Mutations in a minibinder against a bacterial PIN domain-containing protein

The target was a bacterial PIN domain-containing protein, with this sequence: MTESETPFYFFDTSALLKRYHPEIGSEVVDAVFDLAVAVRVISDISIIEIYSAFARHVRVGDVTREDFQAAKLELDSDIQDGRLLVIALSDADKAEAASLIESHGMTRALRTLDALHLAVMKRLGAARIHAVYCADQSLSAVLSAEGFNVIDPEAPPASDT

The starting design was this 88-residue minibinder: MSRSKRRLTPEERVEAMAALIRKYFEENGPPSNLSYVDPDDPAYKALAEAFRELAEENEADDPEPVEFDEANFLVAYAEVIYEANRRR

This is the structural model for those sequences.
């Protein structure tokens, strides 16, 4: 087995949410968290987006306030125990996100928060990220155009047989 | 006529950076938060500056120096943080 590089996995919030809110694709995301050796990466924006998604679910009656607190504790545990590594945004990421919107945003939908995630991913480098987990079709198209290996947990590649 | 017999692969460059980052943490202590990679963290800044300075020194001594690559540094730093967290 090669020891040259520990695999890096980046999670867009559309995929990461599936770890904390069971739905289609949750088993695919959970399998990545079961890997013995993997650097699992998010940007610090993802924490805010998870909170926003759960707050909305409470507001529309899909989950309870207790469900939100349980998800928060599970996310906190994943971070504290090192199962997730959080990369904080820099000023350079903000400048890159603006450039990415200029480059992609006139032909594909690329929202501000998605561009910030992409800027962080580009700072790590497509060659170093083994896979990006993303269930958002618009963002996936941009990620693929930027050379990332994108896995949609709702439509994962076929299992080895 | 080349003075260098072999250039490092990208993987070897990341591993060389990781070794220096580990030594820095052994001598100075790791960051208090082993779950975050923060460009504003004093340890991150000090190491990034040290690697930039090292690249400049190598340029003076070697016509094919290893240039500071911020992506390789970020990956190496993240790997060392990951390792340190697993040992806790």
């Amino acid at each position: 087995m090669t020891e040259s590089e520990t695999p890096f996995y980046f999670f867009d919030t559309s995929a990461l949410l599936k770890r904390y809110h069971p739905e289609i694709g949750s088993e695919v995301v959970d399998a990545v968290f079961d890997l013995a050796v993997a650097v699992r990466v998010i940007s610090d924006i993802s924490i805010i987006e998870i909170y926003s998604a759960f707050a909305r679910h409470v507001r529309v009656g899909d989950v309870t306030r207790e469900d939100f607190q349980a998800a928060k504790l599970e996310l906190d545990s994943d971070i504290q125990d090192g199962r997730l590594l959080v990369i904080a945004l820099s000023d350079a990421d903000k400048a890159e996100a603006a450039s990415l919107i200029e480059s992609h945003g006139m032909t594909r939908a690329l929202r501000t928060l998605d561009a910030l995630h992409l800027a962080v991913m580009k700072r790590l480098g497509a060659a170093r990220i083994h896979a990006v987990y993303c269930a958002d079709q618009s963002l996936s198209a941009v990620l693929s155009a930027e050379g990332f290996n994108v896995i949609d947990p709702e439509a994962p590649p076929a299992s080895d047989t | 006529m080349s003075r260098s017999k072999r250039r490092l692969t990208p993987e070897e460059r990341v591993e060389a950076m990781a070794a220096l980052i580990r030594k820095y943490f052994e001598e100075n202590g790791p960051p208090s938060n082993l779950s975050y990679v923060d460009p504003d963290d004093p340890a991150y800044k000090a190491l990034a500056e040290a690697f930039r300075e090292l690249a400049e020194e190598n340029e003076a001594d070697d016509p094919e120096p290893v240039e500071f690559d911020e992506a390789n540094f970020l990956v190496a730093y993240a790997e060392v943080i990951y390792e340190a967290n697993r040992r806790r």

Nothing was tested at the bench, so all structures and outcomes described here are computer predictions.

The first trial made p.Asn72Asp in the binder's third helix, where the asparagine hydrogen-bonded to target Arg128. The variant ranked about level with the starting design and was not kept. Although an acid might be expected to pair with arginine, the aspartate found no lasting partner, which suggests that the original hydrogen bond contributed little.

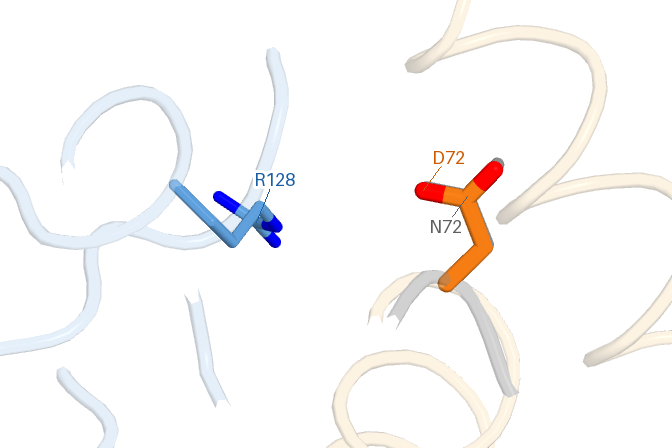
The p.Asn72Asp site and target Arg128, with the old side chain gray, the new one orange and target residues blue. The close-ups each come from a single predicted structure, whose polar contacts are dashed; only those that persist from model to model count as bonds in the text.

The second trial, p.Asp38Glu, lengthened a binder loop residue that rested against target Ala88. The rank hardly moved, and the aspartate stayed. Glutamate reached the same alanine, while binder Leu74 picked up target Ile87. The extra methylene apparently had little to offer at this position.

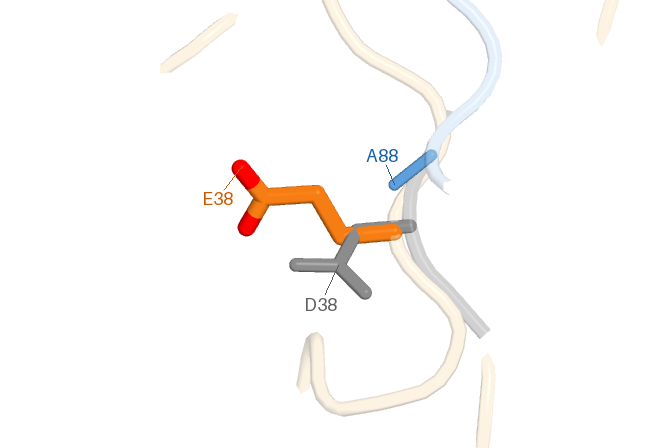
Binder p.Asp38Glu beside target Ala88.

The third trial combined p.Glu11Gly in the first helix with p.Asn85Asp in the third. Binder Glu11 lay against the similarly charged target Glu5, and binder Asn85 grazed target Gln80, Asp81 and Gly82. The pair ranked lower and was dropped. Gly11 left the target, while Asp85 only skimmed Asp81 and Gly82. One possible repulsion may have been traded for another, or glycine may have loosened the helix; the two effects could not be separated.

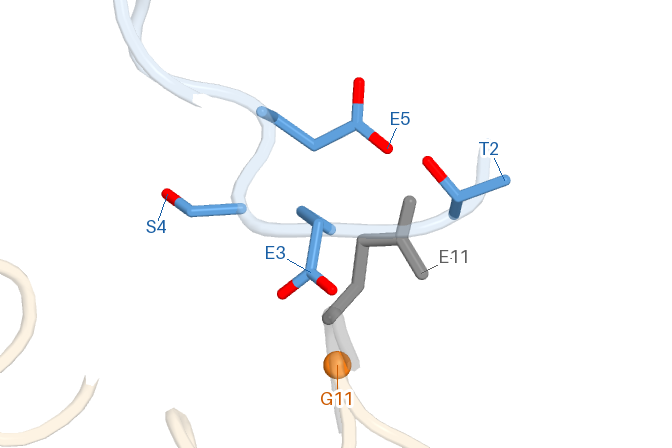
Binder p.Glu11Gly with target Thr2, Glu3, Ser4 and Glu5.

In the fourth trial, p.Tyr36Ser replaced a binder loop residue that leaned on target Val86. This ranked lower, so the tyrosine remained. Serine made a hydrogen bond to the backbone of Val86 instead. A small polar side chain probably suited this nonpolar spot less well, even with the added bond.

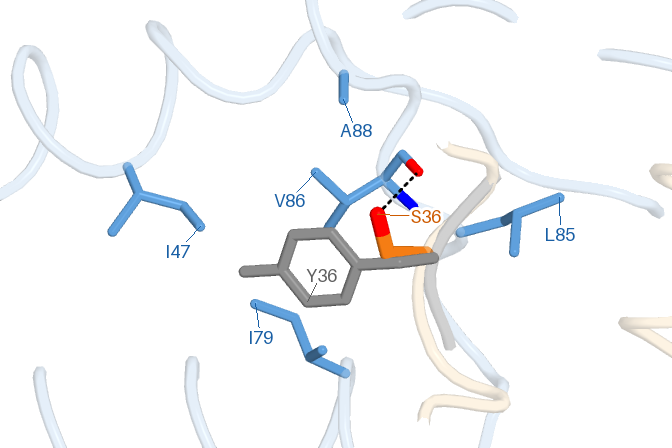
Binder p.Tyr36Ser among target Ile47, Ile79, Leu85, Val86 and Ala88.

The fifth trial paired p.Ile81Phe in the third helix with p.Arg88Met at the binder's C-terminus. The isoleucine had brushed target Leu85, and the arginine target Gln80. The design ranked far lower and was set aside. Phe81 lay against target Asp81 and Gly82, Met88 had no persistent contact, and binder Leu74 gained target Ile87. An aromatic ring may have been poorly matched to that polar patch, but losing the arginine could also have mattered.

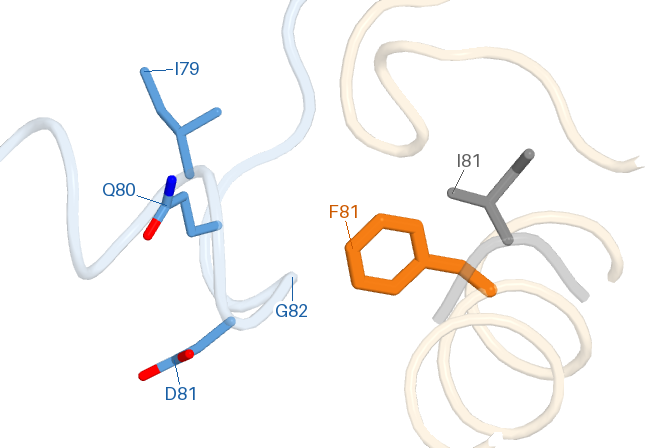
Binder p.Ile81Phe near target Ile79, Gln80, Asp81 and Gly82, with the old binder superimposed on the new pose.

The sixth trial introduced p.Asp38Leu and p.Asn85Leu. Binder Asp38 had touched target Ala88, and binder Asn85 had sat at the fringe of target Gln80, Asp81 and Gly82. Together they ranked far lower, and neither was retained. Leu38 scarcely reached Ala88, and binder Leu85 pressed against the charged target Asp81. The binder also shifted: its Tyr36 gained target Ile47 and Ile79 and its Pro39 gained target Ile87, while its Val37 lost target Leu85, its Leu74 lost target Arg123 and its Glu11 drew away from target Glu5. Neither leucine found a good hydrophobic seat, though their individual effects remained unknown.

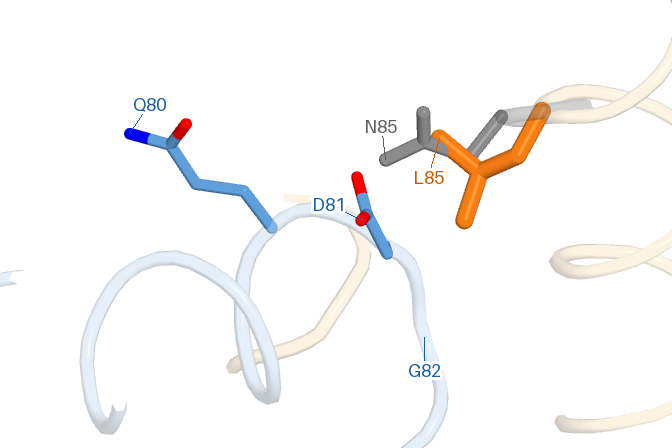
Binder p.Asn85Leu near target Gln80, Asp81 and Gly82, with the old binder overlaid on the new pose.

The seventh trial was p.Ser35Val, in the binder loop. The serine touched target Ile79 and hydrogen-bonded to its backbone, while its own backbone paired with target Val86. The mutation ranked lower and was discarded. Valine preserved the backbone pairing and contacted Ile79 and Gln80, but had no hydroxyl to bond with Ile79. That lost hydrogen bond was the likeliest cost.

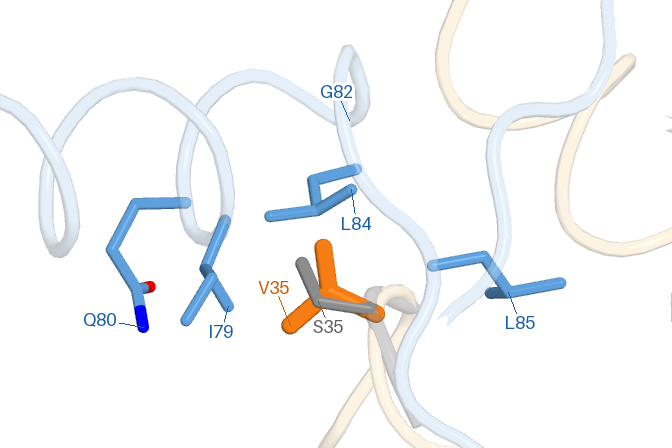
Binder p.Ser35Val with target Ile79, Gln80, Gly82, Leu84 and Leu85.

The eighth trial, p.Ala78Leu, enlarged a residue of the binder's third helix that touched target Phe8. It ranked higher and became the best design so far. Leucine kept Phe8 and extended to target Leu85 and Ile87, probably filling hydrophobic space over the target's strands that alanine had left open. The loop contacts changed too. Binder Pro39 met target Ile87, binder Asp40 touched target Ser90 and hydrogen-bonded to the backbone of target Asp91, and binder Val37 lost target Leu85.

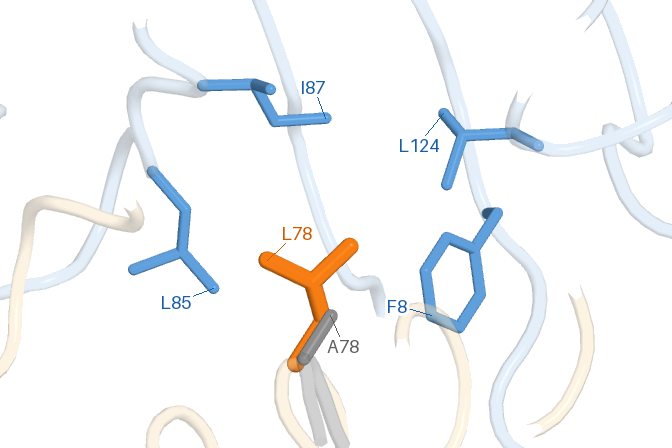
Binder p.Ala78Leu among target Phe8, Leu85, Ile87 and Leu124.

The ninth trial added p.Tyr36Val and p.Ile81Leu to that design, in which binder Tyr36 contacted target Ile47, Ile79 and Val86, and binder Ile81 contacted target Leu85. The combination ranked higher, and both mutations were carried forward with Leu78 as the best design so far. Yet Val36 only grazed target Val86 and Ala88, and Leu81 only grazed target Leu85. The recently gained contacts of binder Pro39 and Asp40 also disappeared, so the contacts did not explain the gain. Valine favors an extended backbone and leucine a helix, which may have steadied the binder, but neither mutation was tested alone.

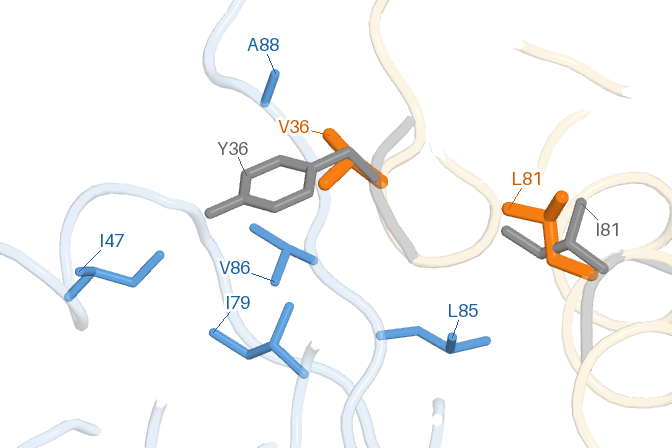
Binder p.Tyr36Val and p.Ile81Leu with target Ile47, Ile79, Leu85, Val86 and Ala88.

The tenth trial made p.Tyr82Trp in the third helix. The tyrosine lay against target Ala38 and Val39 and hydrogen-bonded to the backbones of target Ala36 and Ala38. The rank was essentially unchanged, and tyrosine was retained. Tryptophan spread across target Thr6, Val37, Ala38 and Val39, keeping the bond to Ala38 but not to Ala36. Broader packing may have offset the missing bond.

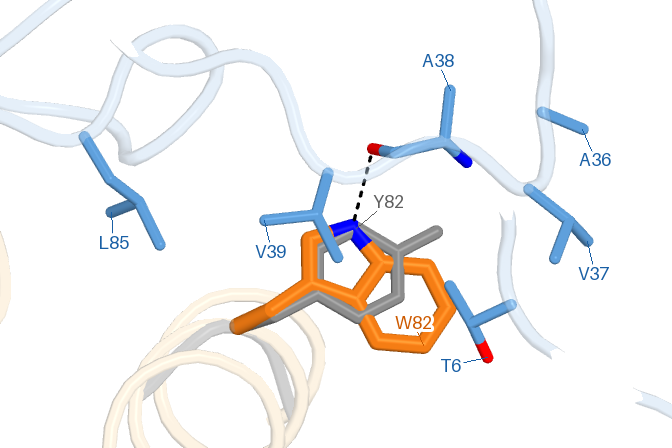
Binder p.Tyr82Trp with target Thr6, Ala36, Val37, Ala38, Val39 and Leu85.

The eleventh trial joined p.Pro10Ala in the first helix with p.Asn85Gly. Binder Pro10 had just reached target Arg128, and binder Asn85 now rested on target Gly82. This design ranked lower and went no further. Ala10 had no regular contact, Gly85 merely brushed target Asp81, and binder Glu11 moved away from target Glu5. Lost packing or a more flexible helix end could have been responsible. Every replacement of binder Asn85 had accompanied a fall, but always alongside another mutation.

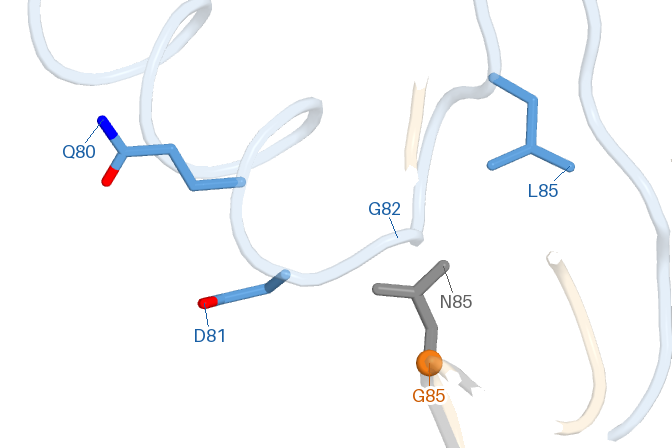
Binder p.Asn85Gly near target Gln80, Asp81, Gly82 and Leu85.

The twelfth trial, p.Leu78Phe, changed the binder leucine then seated against target Phe8 and Leu85. It ranked lower than the best design so far, which kept its leucine. Phenylalanine touched those same residues plus target Val39, Val41, Ile87 and Leu124, and binder Val37 gained target Ile87. Since leucine had also outranked alanine, the site seemed to prefer an intermediate size, with the rigid ring perhaps crowding it despite the wider contact.

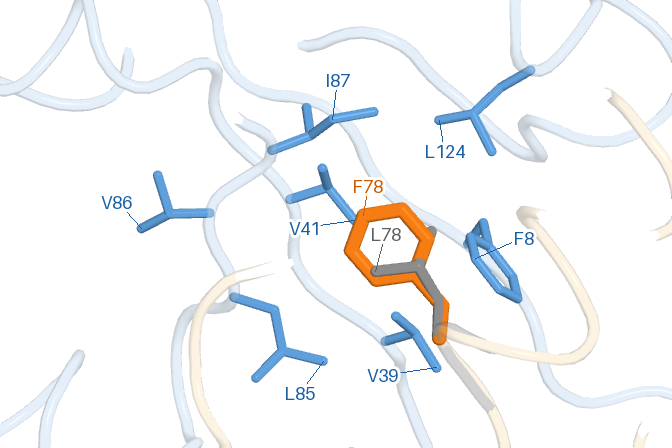
Binder p.Leu78Phe among target Phe8, Val39, Val41, Leu85, Val86, Ile87 and Leu124.

In the thirteenth trial, p.Val75Ser altered a third-helix residue that contacted target Phe8 and Arg128. The two designs ranked about equally, and valine stayed. Serine maintained both contacts, suggesting that this position, between an aromatic and a charged neighbor, did not depend on a hydrophobic side chain.

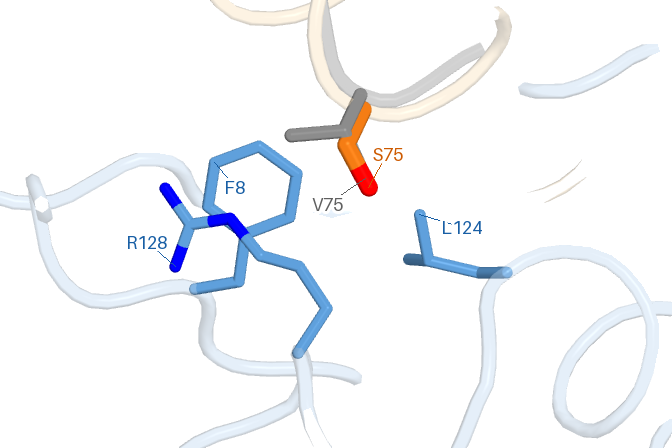
Binder p.Val75Ser with target Phe8, Leu124 and Arg128.

The fourteenth trial combined p.Ser35Asn with p.Leu74Ile. Binder Ser35 still bonded to the backbones of target Ile79 and Val86, while binder Leu74, in the third helix, lay against target Ile87, Arg123 and Leu124. The pair ranked lower and was not adopted. Asn35 preserved the serine's bonds and added contact with target Gln80, whereas Ile74 lost Ile87. Elsewhere, binder Val36, Val37 and Leu78 gained target Val86, Ile87 and Val41, respectively. Isoleucine's different branching or asparagine's extra bulk could each have spoiled the fit.

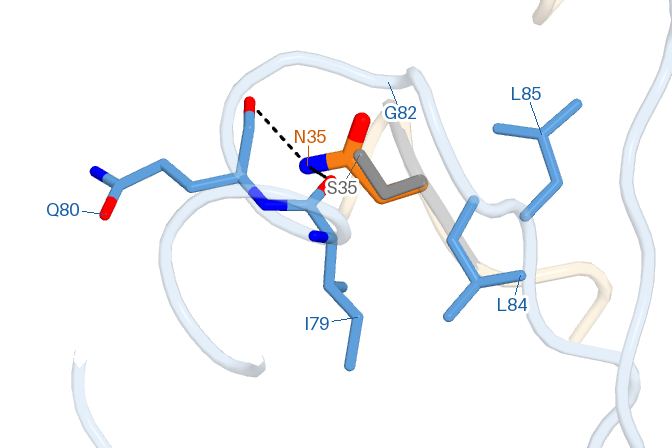
Binder p.Ser35Asn with target Ile79, Gln80, Gly82, Leu84 and Leu85.

The fifteenth trial was p.Val37Asn, at a binder loop residue whose backbone hydrogen-bonded to the backbones of target Val86 and Ala88. It ranked far lower, and the mutation was dropped. Asparagine kept the Val86 pairing but lost that with Ala88, although binder Val36 settled against Val86. Valine's preference for an extended conformation had probably helped hold the loop along the target strand.

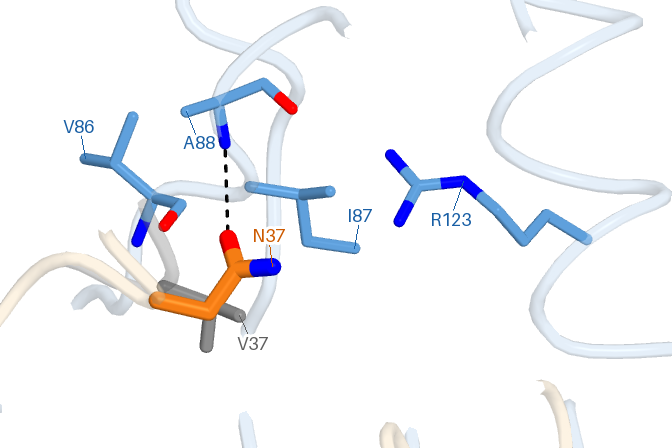
Binder p.Val37Asn beside target Val86, Ile87, Ala88 and Arg123.

The best design overall came from the ninth trial and carried p.Tyr36Val, p.Ala78Leu and p.Ile81Leu. It ranked far higher than the start, and its interface was predicted with confidence. Its sequence was: MSRSKRRLTPEERVEAMAALIRKYFEENGPPSNLSVVDPDDPAYKALAEAFRELAEENEADDPEPVEFDEANFLVAYLEVLYEANRRR

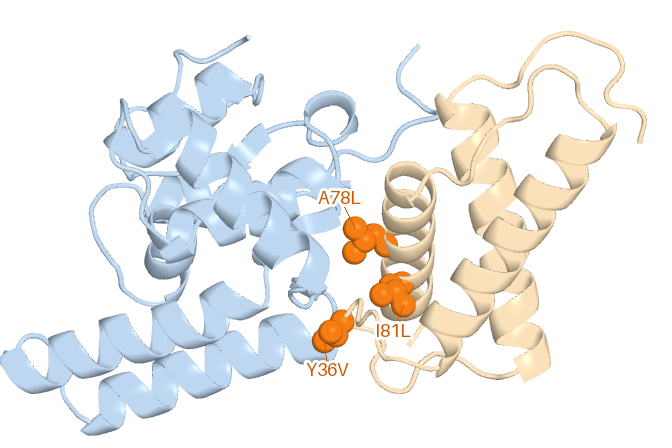
The final complex, with the target pale blue, the binder pale orange and side chains that differ from the start as orange spheres.

Overall, the predictions favored a binder that paired a loop with the target's backbone at Val86 and Ala88 and laid a helix over the hydrophobic surface around target Phe8, Leu85 and Ile87. In the loop, they favored serine at binder position 35, bonding to the backbone of target Ile79, and valine at 37. In the helix, the clearest preference was leucine at 78, over both alanine and phenylalanine. Binder Val36 and Leu81 were favored as a pair, and Leu74 was worth keeping against target Ile87, Arg123 and Leu124, though it was never changed alone. Position 82 accepted tyrosine or tryptophan, each able to bond to the backbone of target Ala38, and positions 38, 72 and 75 tolerated the small changes made singly.

The predictions argued against valine at binder position 35, serine at 36, asparagine at 37 and phenylalanine at 78. More tentatively, they discouraged placing hydrophobic or acidic side chains beside target Asp81. They favored a suitable side-chain size and intact backbone pairing over simply touching more of the target.